# Editing a minibinder against a LAGLIDADG homing endonuclease

The binder covers a stretch of β-sheet and its neighbouring loops and helices, where exposed hydrophobic side chains lie among arginines and lysines. This surface belongs to a bacterial protein containing a LAGLIDADG homing endonuclease domain.

Target sequence: MKNISSEQKSYLAGFLDGDGSIYVRLKPNITYKFGYQMIAYVAFFQSAKHREEFERVCKLIPFGMMRIRKDGILEYTISRQEEIIEFLLQIKNYLVMKKPQAELVLEVMKLRKDIQTQKDFNVLMNKIDQFRELNYSKKRKIREPVETIC

Starting binder, 64 residues: QIYYYDKEDLKKQYDEMLEIAKDNKRLRKYIEEAFDNMGDEEDIMDFMFLYDQLLDDDDFLFKQ

Folding the sequences together gives this model.
Amino acid sequence: MKNISSEQKSYLAGFLDGDGSIYVRLKPNITYKFGYQMIAYVAFFQSAKHREEFERVCKLIPFGMMRIRKDGILEYTISRQEEIIEFLLQIKNYLVMKKPQAELVLEVMKLRKDIQTQKDFNVLMNKIDQFRELNYSKKRKIREPVETIC
Amino acid sequence: QIYYYDKEDLKKQYDEMLEIAKDNKRLRKYIEEAFDNMGDEEDIMDFMFLYDQLLDDDDFLFKQ
Repeated sequence: MKNISSEQKSYLAGFLDGDGSIYVRLKPNITYKFGYQMIAYVAFFQSAKHREEFERVCKLIPFGMMRIRKDGILEYTISRQEEIIEFLLQIKNYLVMKKPQAELVLEVMKLRKDIQTQKDFNVLMNKIDQFRELNYSKKRKIREPVETIC
Repeated sequence: QIYYYDKEDLKKQYDEMLEIAKDNKRLRKYIEEAFDNMGDEEDIMDFMFLYDQLLDDDDFLFKQ
């Protein structure tokens, strides 16, 4: 990947903190070895009335997919695992609100690469549970940015 | 840049997925049901995640 400037990394991190999402979960799927599909992504959202500006920002990222939803929301998603890793490694140190989530997803990606047995998969499941608890913990810290239905 | 907004826009990806899964009857059936039953925005996102993982030759897919 061509290096983007530290100013551009800071901007993307601020945008991700404000209008983005870092996400991982397990979805039951019998076509997978351990009965679950791991779903992970980094996404940015914006109203379609800011389309030109949103597209200009997303062009800083050399991968990912743009979707135009019928409800008028633009969605830019990075969902391929190596691209998620590359992106998060570039910007994680500029994140304020979502740095813990970025660190946990990077750890999840590392664990996933080394899975050989059911026991290894169970370790991954526990780590993903920690990620979801971090996003939903109302008792330990201020409420996280909305990670609601995307 | 890829732009789409409903399942009719995903017909190409659907056909590609079925070709990838041609020797895996269980996976092919899952793909067909996921496409046929696709209704809301979450279903569309989930379908594209499966597509991306098929392209990545994900080691966790049953037919590896």

All structures and effects here are computed rather than measured, resting on how a structure prediction model rates the interface. Each variant is compared with the parent sequence, the best binder so far, and its edits are dropped unless stated otherwise.

## Tyr4→His, Tyr5→Phe, Asp52→Ser, Gln53→Met

Both tyrosines touch target Ile68, Asp52 hydrogen-bonds to target Ser79, and Gln53 to target Tyr32, Gln37 and Met38. What does replacing them do?

Prediction: The variant ranks worse. Its placement is too uncertain for contacts to explain why.

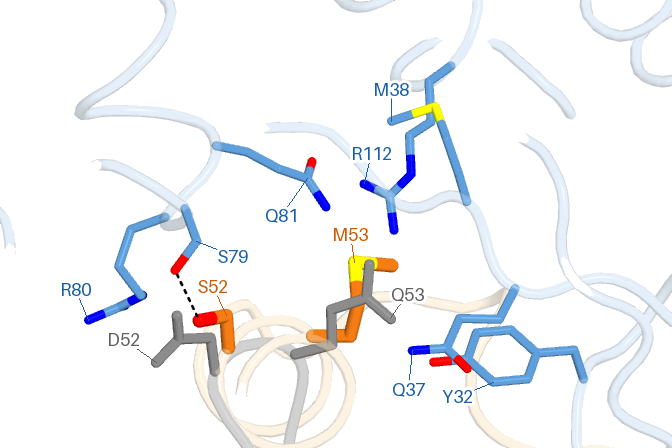
Gln53→Met and Asp52→Ser near target Tyr32 and Ser79, with old side chains gray, new ones orange and target residues blue. Throughout, dashed lines are the polar contacts of just the one model drawn; the text counts only contacts that most of the models share.

## Ile2→Ser, Phe62→Met

Ile2 rests against target Met65, and Phe62 against target Thr31. How much do these side chains matter?

Prediction: The edits are tolerated, without gain. Ser2 keeps the backbone hydrogen bond to target Met66, and Met62 shifts to target Tyr32, suggesting neither original is essential.

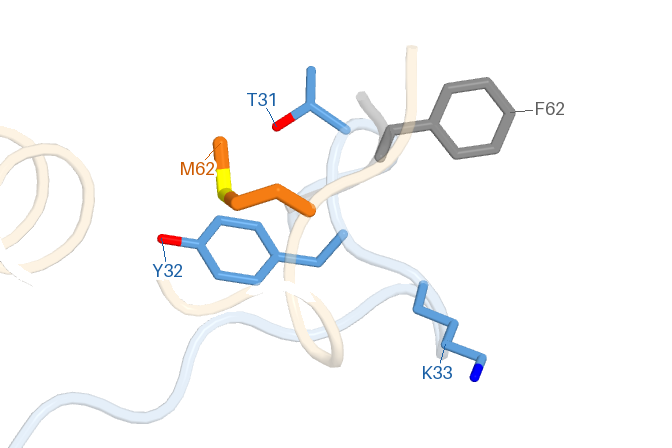
Phe62→Met beside target Thr31 and Tyr32.

## Glu41→Asp, Lys63→Arg

Glu41 forms a salt bridge with target Arg67, while Lys63 has no lasting partner. What follows when both keep their charge?

Prediction: A much stronger binder is expected, and it becomes the parent sequence. Asp41 retains the bridge, nestles against target Arg69 and hydrogen-bonds to the backbone of target Lys70. Arg63 stays unengaged, so the shorter acid may matter more, though neither edit is isolated.

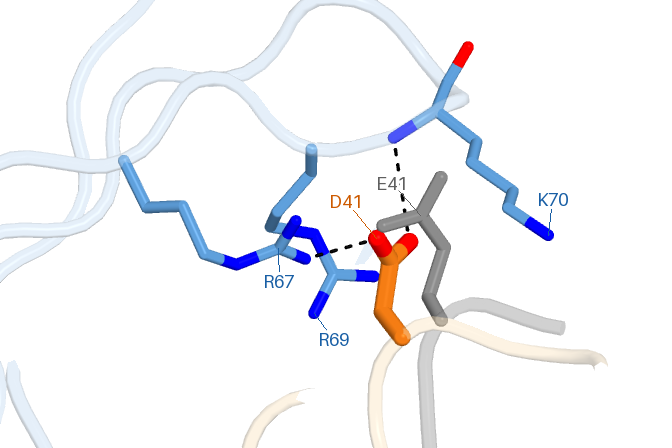
Glu41→Asp among target Arg67, Arg69 and Lys70.

## Tyr30→Phe, Glu42→Lys, Ile44→Leu, Phe49→His

These helical residues meet target Asn29, Arg25, Arg67 and Ile39, respectively. How do their replacements fare?

Prediction: Together they are expected to hurt badly. Phe30 loses a hydrogen bond to target Asn29, and Lys42 puts positive charge beside target Arg25, probably turning attraction into repulsion.

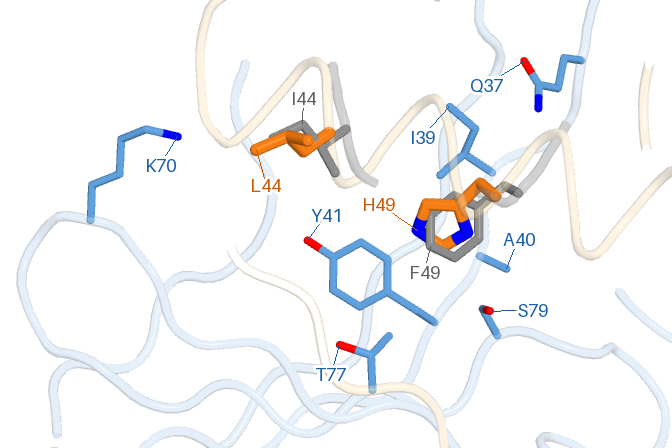
Phe49→His and Ile44→Leu with target Ile39, Tyr41 and Lys70.

## Arg26→Tyr, Phe49→Ala, Gln53→His, Gln64→His

Arg26 touches target Ile30 and Thr31, Phe49 covers target Ile39 and Tyr41, Gln53 bonds to target Gln37, and Gln64 grazes target Lys33. What is the combined effect?

Prediction: This set ranks far worse. His53 still forms hydrogen bonds, but Tyr26 and Ala49 scarcely reach the target, so lost packing is a plausible cause.

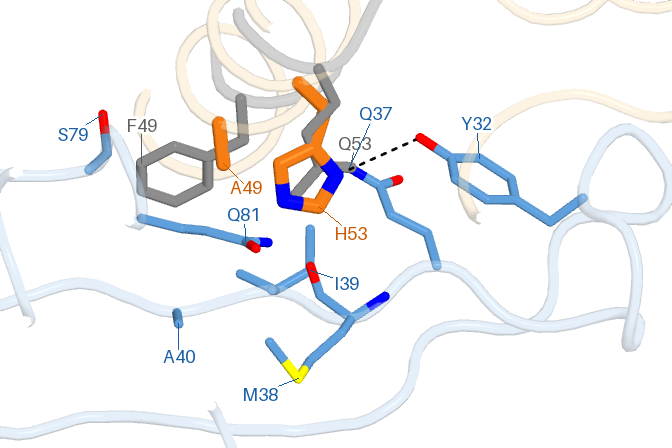
Gln53→His and Phe49→Ala near target Tyr32, Ile39 and Gln81.

## Phe49→Tyr, Gln53→Phe

Phe49 lies on target Ile39 and Tyr41, a helical turn from Gln53 and its polar partners. What if the first gains a hydroxyl and the second becomes aromatic?

Prediction: The pair is predicted to be very damaging. No reliable binding geometry emerges, leaving the cause open.

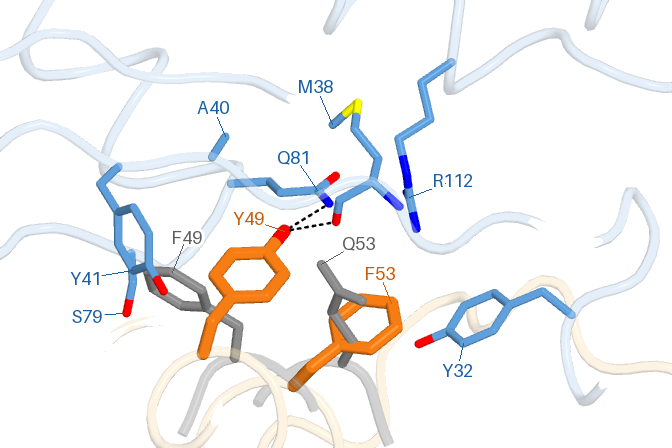
Phe49→Tyr and Gln53→Phe with target Tyr32 and Tyr41.

## Gln53→Met, Asp58→Glu

Gln53 hydrogen-bonds to target Tyr32, Gln37 and Met38, while Asp58 brushes target Arg112. How do methionine and a longer acid compare?

Prediction: Much weaker binding is expected. Glu58 holds no contact, and Met53 keeps the old neighbours without the hydrogen bonds, suggesting this site prefers a polar group.

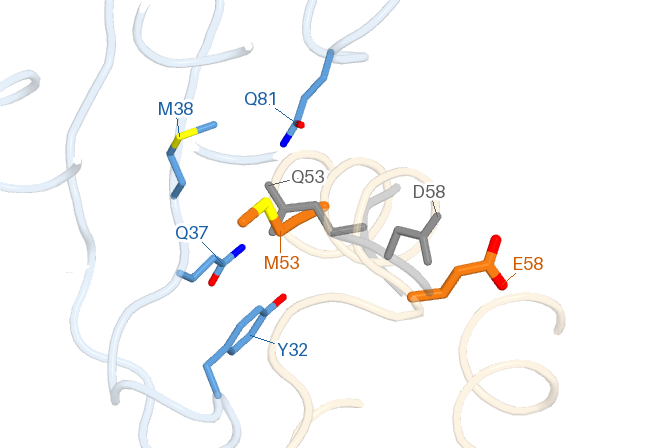
Gln53→Met and Asp58→Glu with target Tyr32, Gln37 and Met38.

## Gln1→Gly, Gln53→Asp

Gln1 leans on target Lys59, and Gln53 has the same polar partners. What comes of removing one side chain and charging the other?

Prediction: The edits are predicted to be advantageous and are carried forward. Gly1 lets go, while Asp53 keeps the bond to target Tyr32 and adds a salt bridge with target Arg112. That pairing may outweigh the lost contacts.

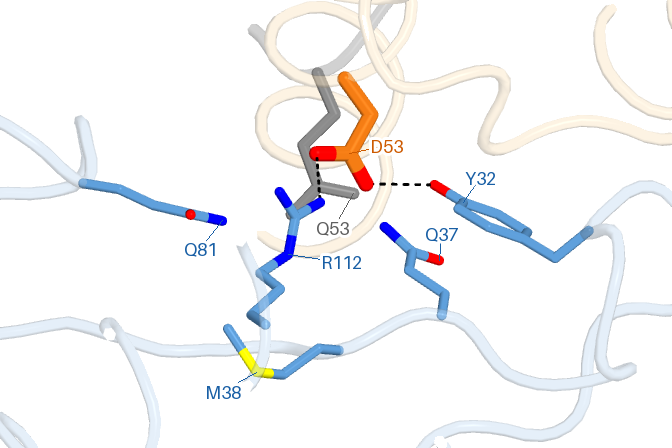
Gln53→Asp beside target Tyr32 and Arg112.

## Tyr3→Glu, Phe62→Tyr

Tyr3 sits against target Met65, and Phe62 against target Thr31 and Tyr32. What does added polarity do here?

Prediction: The variant ranks far below the parent sequence. Glu3 preserves its contacts, whereas Tyr62 leaves target Thr31, and binder Met45 and Met48 leave target Met65. Looser packing may contribute.

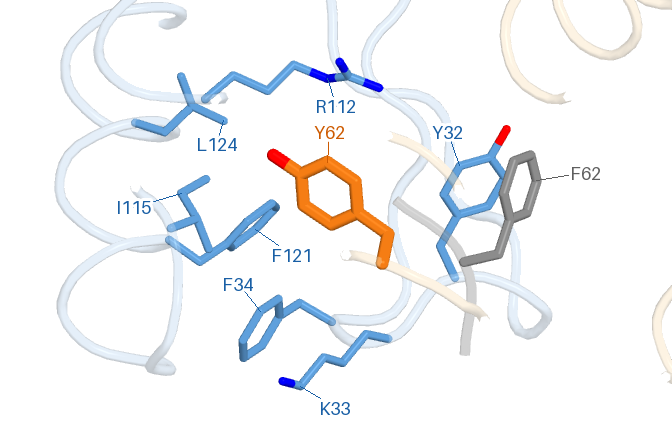
Phe62→Tyr near target Tyr32 and Phe34, with the old binder overlaid on the new pose.

## Tyr4→Lys, Phe49→Trp, Phe60→Lys, Leu61→Val

Tyr4 hydrogen-bonds to target Arg51 and Glu55, Phe49 covers the sheet, and Phe60 and Leu61 adjoin target Lys33. Which way does the ranking move?

Prediction: It falls steeply. Trp49 still covers target Ile39 and Tyr41, but Lys4 and Val61 lose their predecessors' hydrogen bonds. Extra lysines may also suit this basic surface poorly.

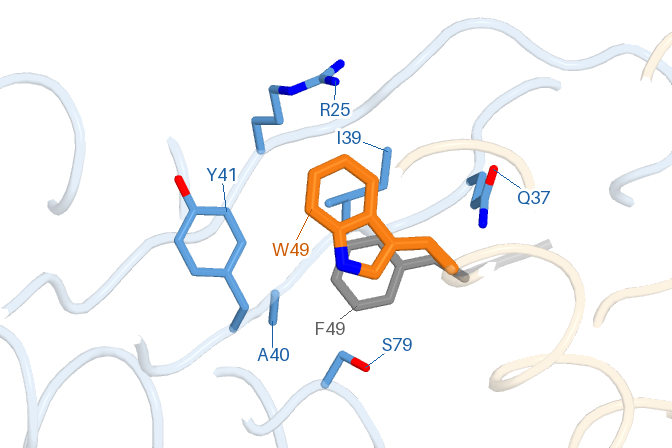
Phe49→Trp with target Ile39 and Tyr41.

## Tyr4→Phe, Asp46→Glu, Phe49→Leu, Asp56→Asn

Tyr4 bonds to target Arg51 and Glu55, Asp46 pairs with target Arg25 and Lys27, Phe49 touches target Tyr41, and Asp56 is free. Do conservative replacements make a difference?

Prediction: They are expected to hurt. Glu46 keeps its salt bridges, but Phe4 lacks the bonding hydroxyl and Leu49 misses target Tyr41; either loss could matter.

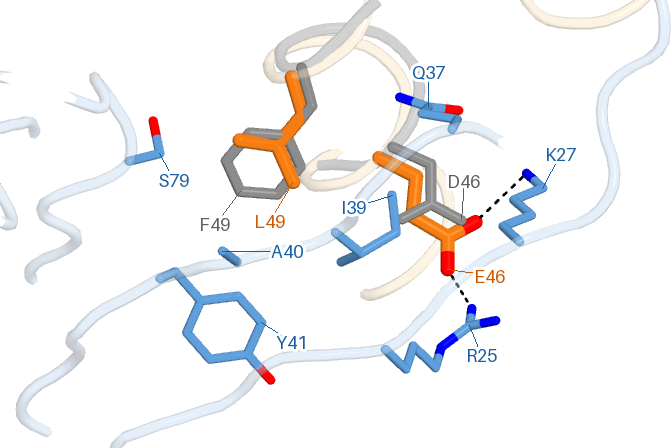
Asp46→Glu and Phe49→Leu near target Arg25, Lys27 and Tyr41.

## Ile2→Asn, Tyr3→Glu, Asp52→Ser, Asp57→Leu

Ile2 touches target Cys58 and Tyr76, Tyr3 meets target Met65, Asp52 pairs with target Arg80, and Asp57 lacks a partner. How does this combination rank?

Prediction: It ranks better and becomes the parent sequence. Asn2 bonds backbone to backbone with target Met66, Glu3 pairs with target Arg51, Ser52 hydrogen-bonds to target Ser79, and Leu57 rests on target Arg112. Two of these edits appeared in poorer variants, so context probably matters.

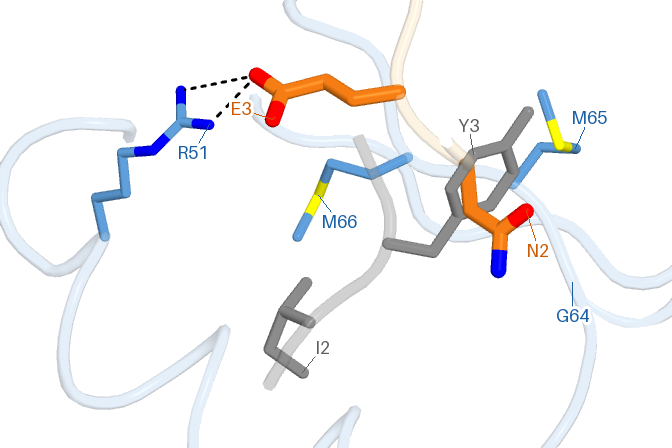
Ile2→Asn and Tyr3→Glu near target Arg51 and Met66, with the old binder overlaid on the new pose.

## Leu55→Lys, Phe60→Ser

Leu55 lies along target Arg80, and Phe60 against target Lys33 and Gln116. What happens when both become polar?

Prediction: The ranking hardly moves. Lys55 maintains the contact, perhaps through its hydrocarbon stem. Ser60 only skims target Lys33, suggesting the ring is dispensable.

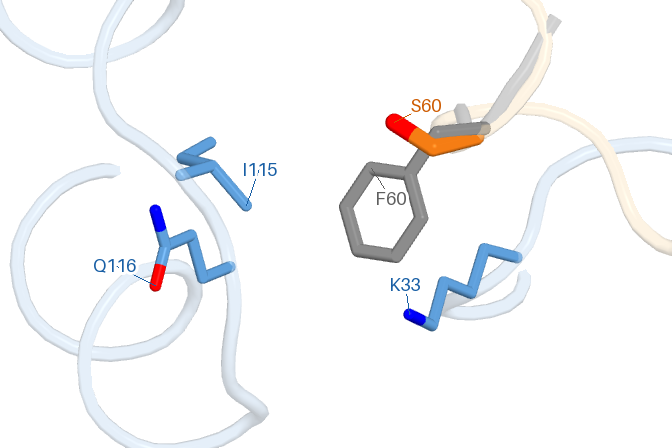
Phe60→Ser beside target Lys33 and Gln116.

## Leu27→Asn, Arg63→Tyr

Both residues touch target Thr31, and Arg63 now hydrogen-bonds to that loop's backbone. How does the interface respond?

Prediction: The edits are predicted to be severely damaging. Asn27 disengages and Tyr63 moves to target Lys33, probably loosening the hold on this loop.

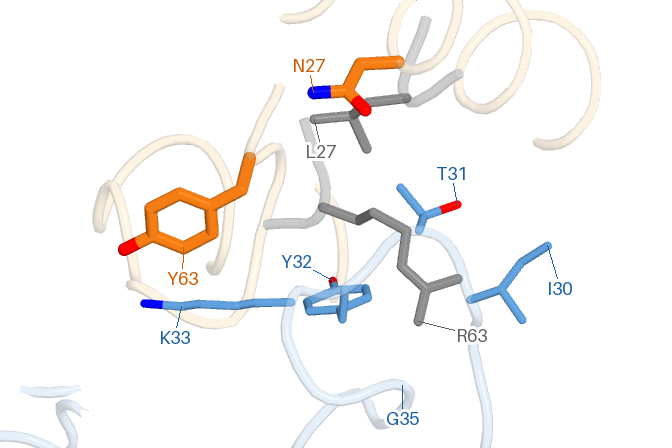
Arg63→Tyr and Leu27→Asn around target Ile30, Thr31 and Lys33.

## Gly1→Asp, Tyr30→Phe, Ile44→Met, Leu55→Phe

Gly1 is free, Tyr30 bonds to target Asn29, and Ile44 and Leu55 meet target Arg67 and Arg80, respectively. What do these edits bring?

Prediction: This is expected to be a far weaker binder. Packing at the edited positions persists, and the lost hydrogen bond to target Asn29 may explain only part of the drop.

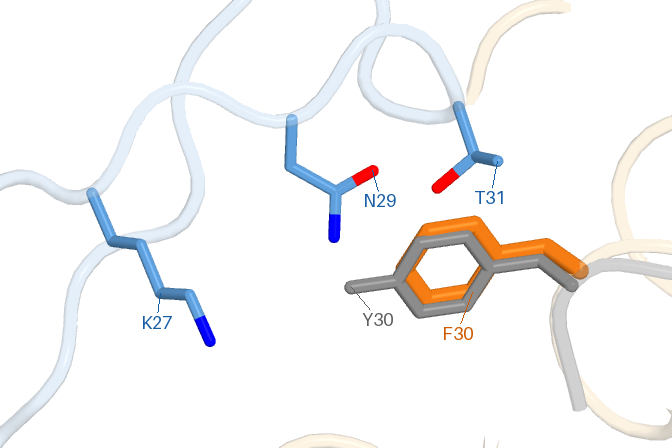
Tyr30→Phe beside target Asn29 and Thr31.

## Phe49→Gln, Asp53→Tyr

Phe49 covers target Ile39 and Tyr41, while Asp53 pairs with target Arg112. What if the aromatic and polar roles trade places?

Prediction: The variant ranks much worse and cannot be placed reliably. Removing both hydrophobic cover and a salt bridge is a possible reason.

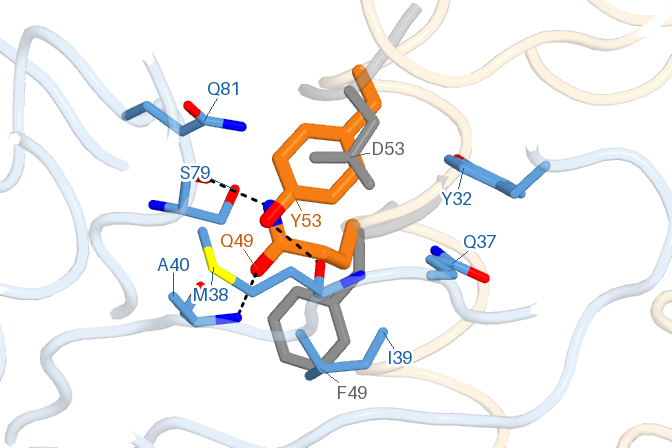
Asp53→Tyr and Phe49→Gln with target Tyr32 and Ile39.

## Ile44→Gln, Ser52→Leu

Ile44 presses on target Arg67, and Ser52 bonds to target Ser79. What does switching their polarities do?

Prediction: It is expected to hurt greatly. Gln44 hardly reaches the arginine, and Leu52 stays in contact without the hydrogen bond. Both losses may count.

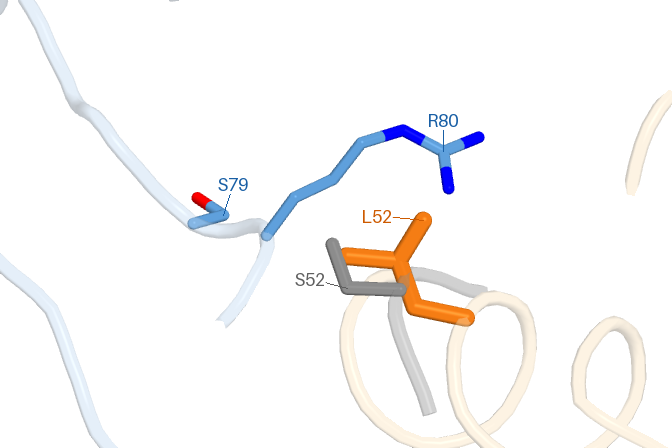
Ser52→Leu beside target Ser79 and Arg80.

## Tyr5→Met, Asp46→Gln, Ser52→Gln, Asp56→Ile

Tyr5 touches target Ile68, Ser52 bonds to target Ser79, and the aspartates pair with target Lys27 and Arg80. How do uncharged replacements fare?

Prediction: They rank far worse. The lost acids may matter, but no dependable model of the complex shows this.

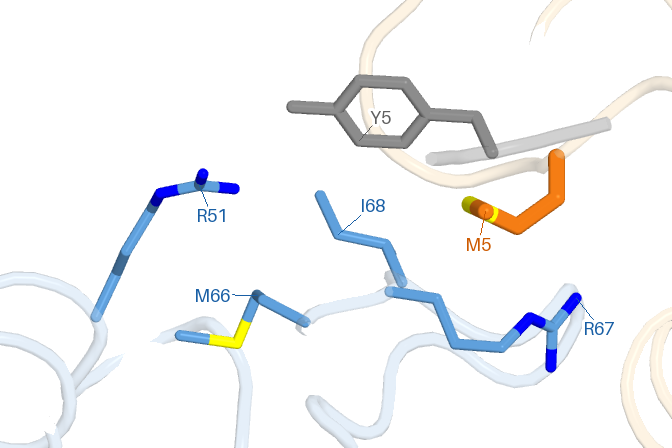
Tyr5→Met near target Ile68, with the variant overlaid on the earlier design's pose.

## What this target wants from a binder

The best design, ranking far above the start, is: GNEYYDKEDLKKQYDEMLEIAKDNKRLRKYIEEAFDNMGDDEDIMDFMFLYSDLLDLDDFLFRQ

It carries Gln1→Gly, Ile2→Asn, Tyr3→Glu, Glu41→Asp, Asp52→Ser, Gln53→Asp, Asp57→Leu and Lys63→Arg, and its interface is modelled with confidence.

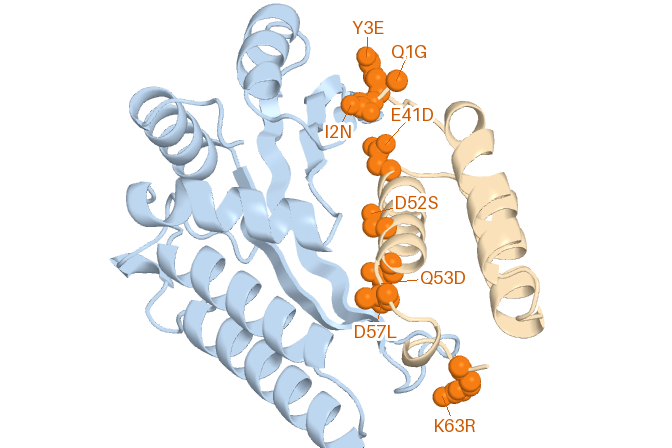
The final complex, with the target pale blue, the binder pale orange and side chains that differ from the start as orange spheres.

The predictions favor an acidic third helix, with binder Asp41, Asp46, Asp53 and Asp56 facing target Arg67, Lys27, Arg112 and Arg80, respectively. Between these acids, they favor phenylalanine at binder position 49 over target Ile39 and Tyr41, isoleucine at 44, and a small polar residue at 52. At the edges, the binder's N-terminal backbone pairs with target Met66, while binder Leu27, Tyr30 and Arg63 hold the loop around target Thr31.

The predictions argue against hydrophobic residues at binder position 53, positive charge beside target Arg25, and replacing binder Tyr4, Tyr30, Ile44 or Phe49. Because every variant combines edits, each of these preferences remains an inference.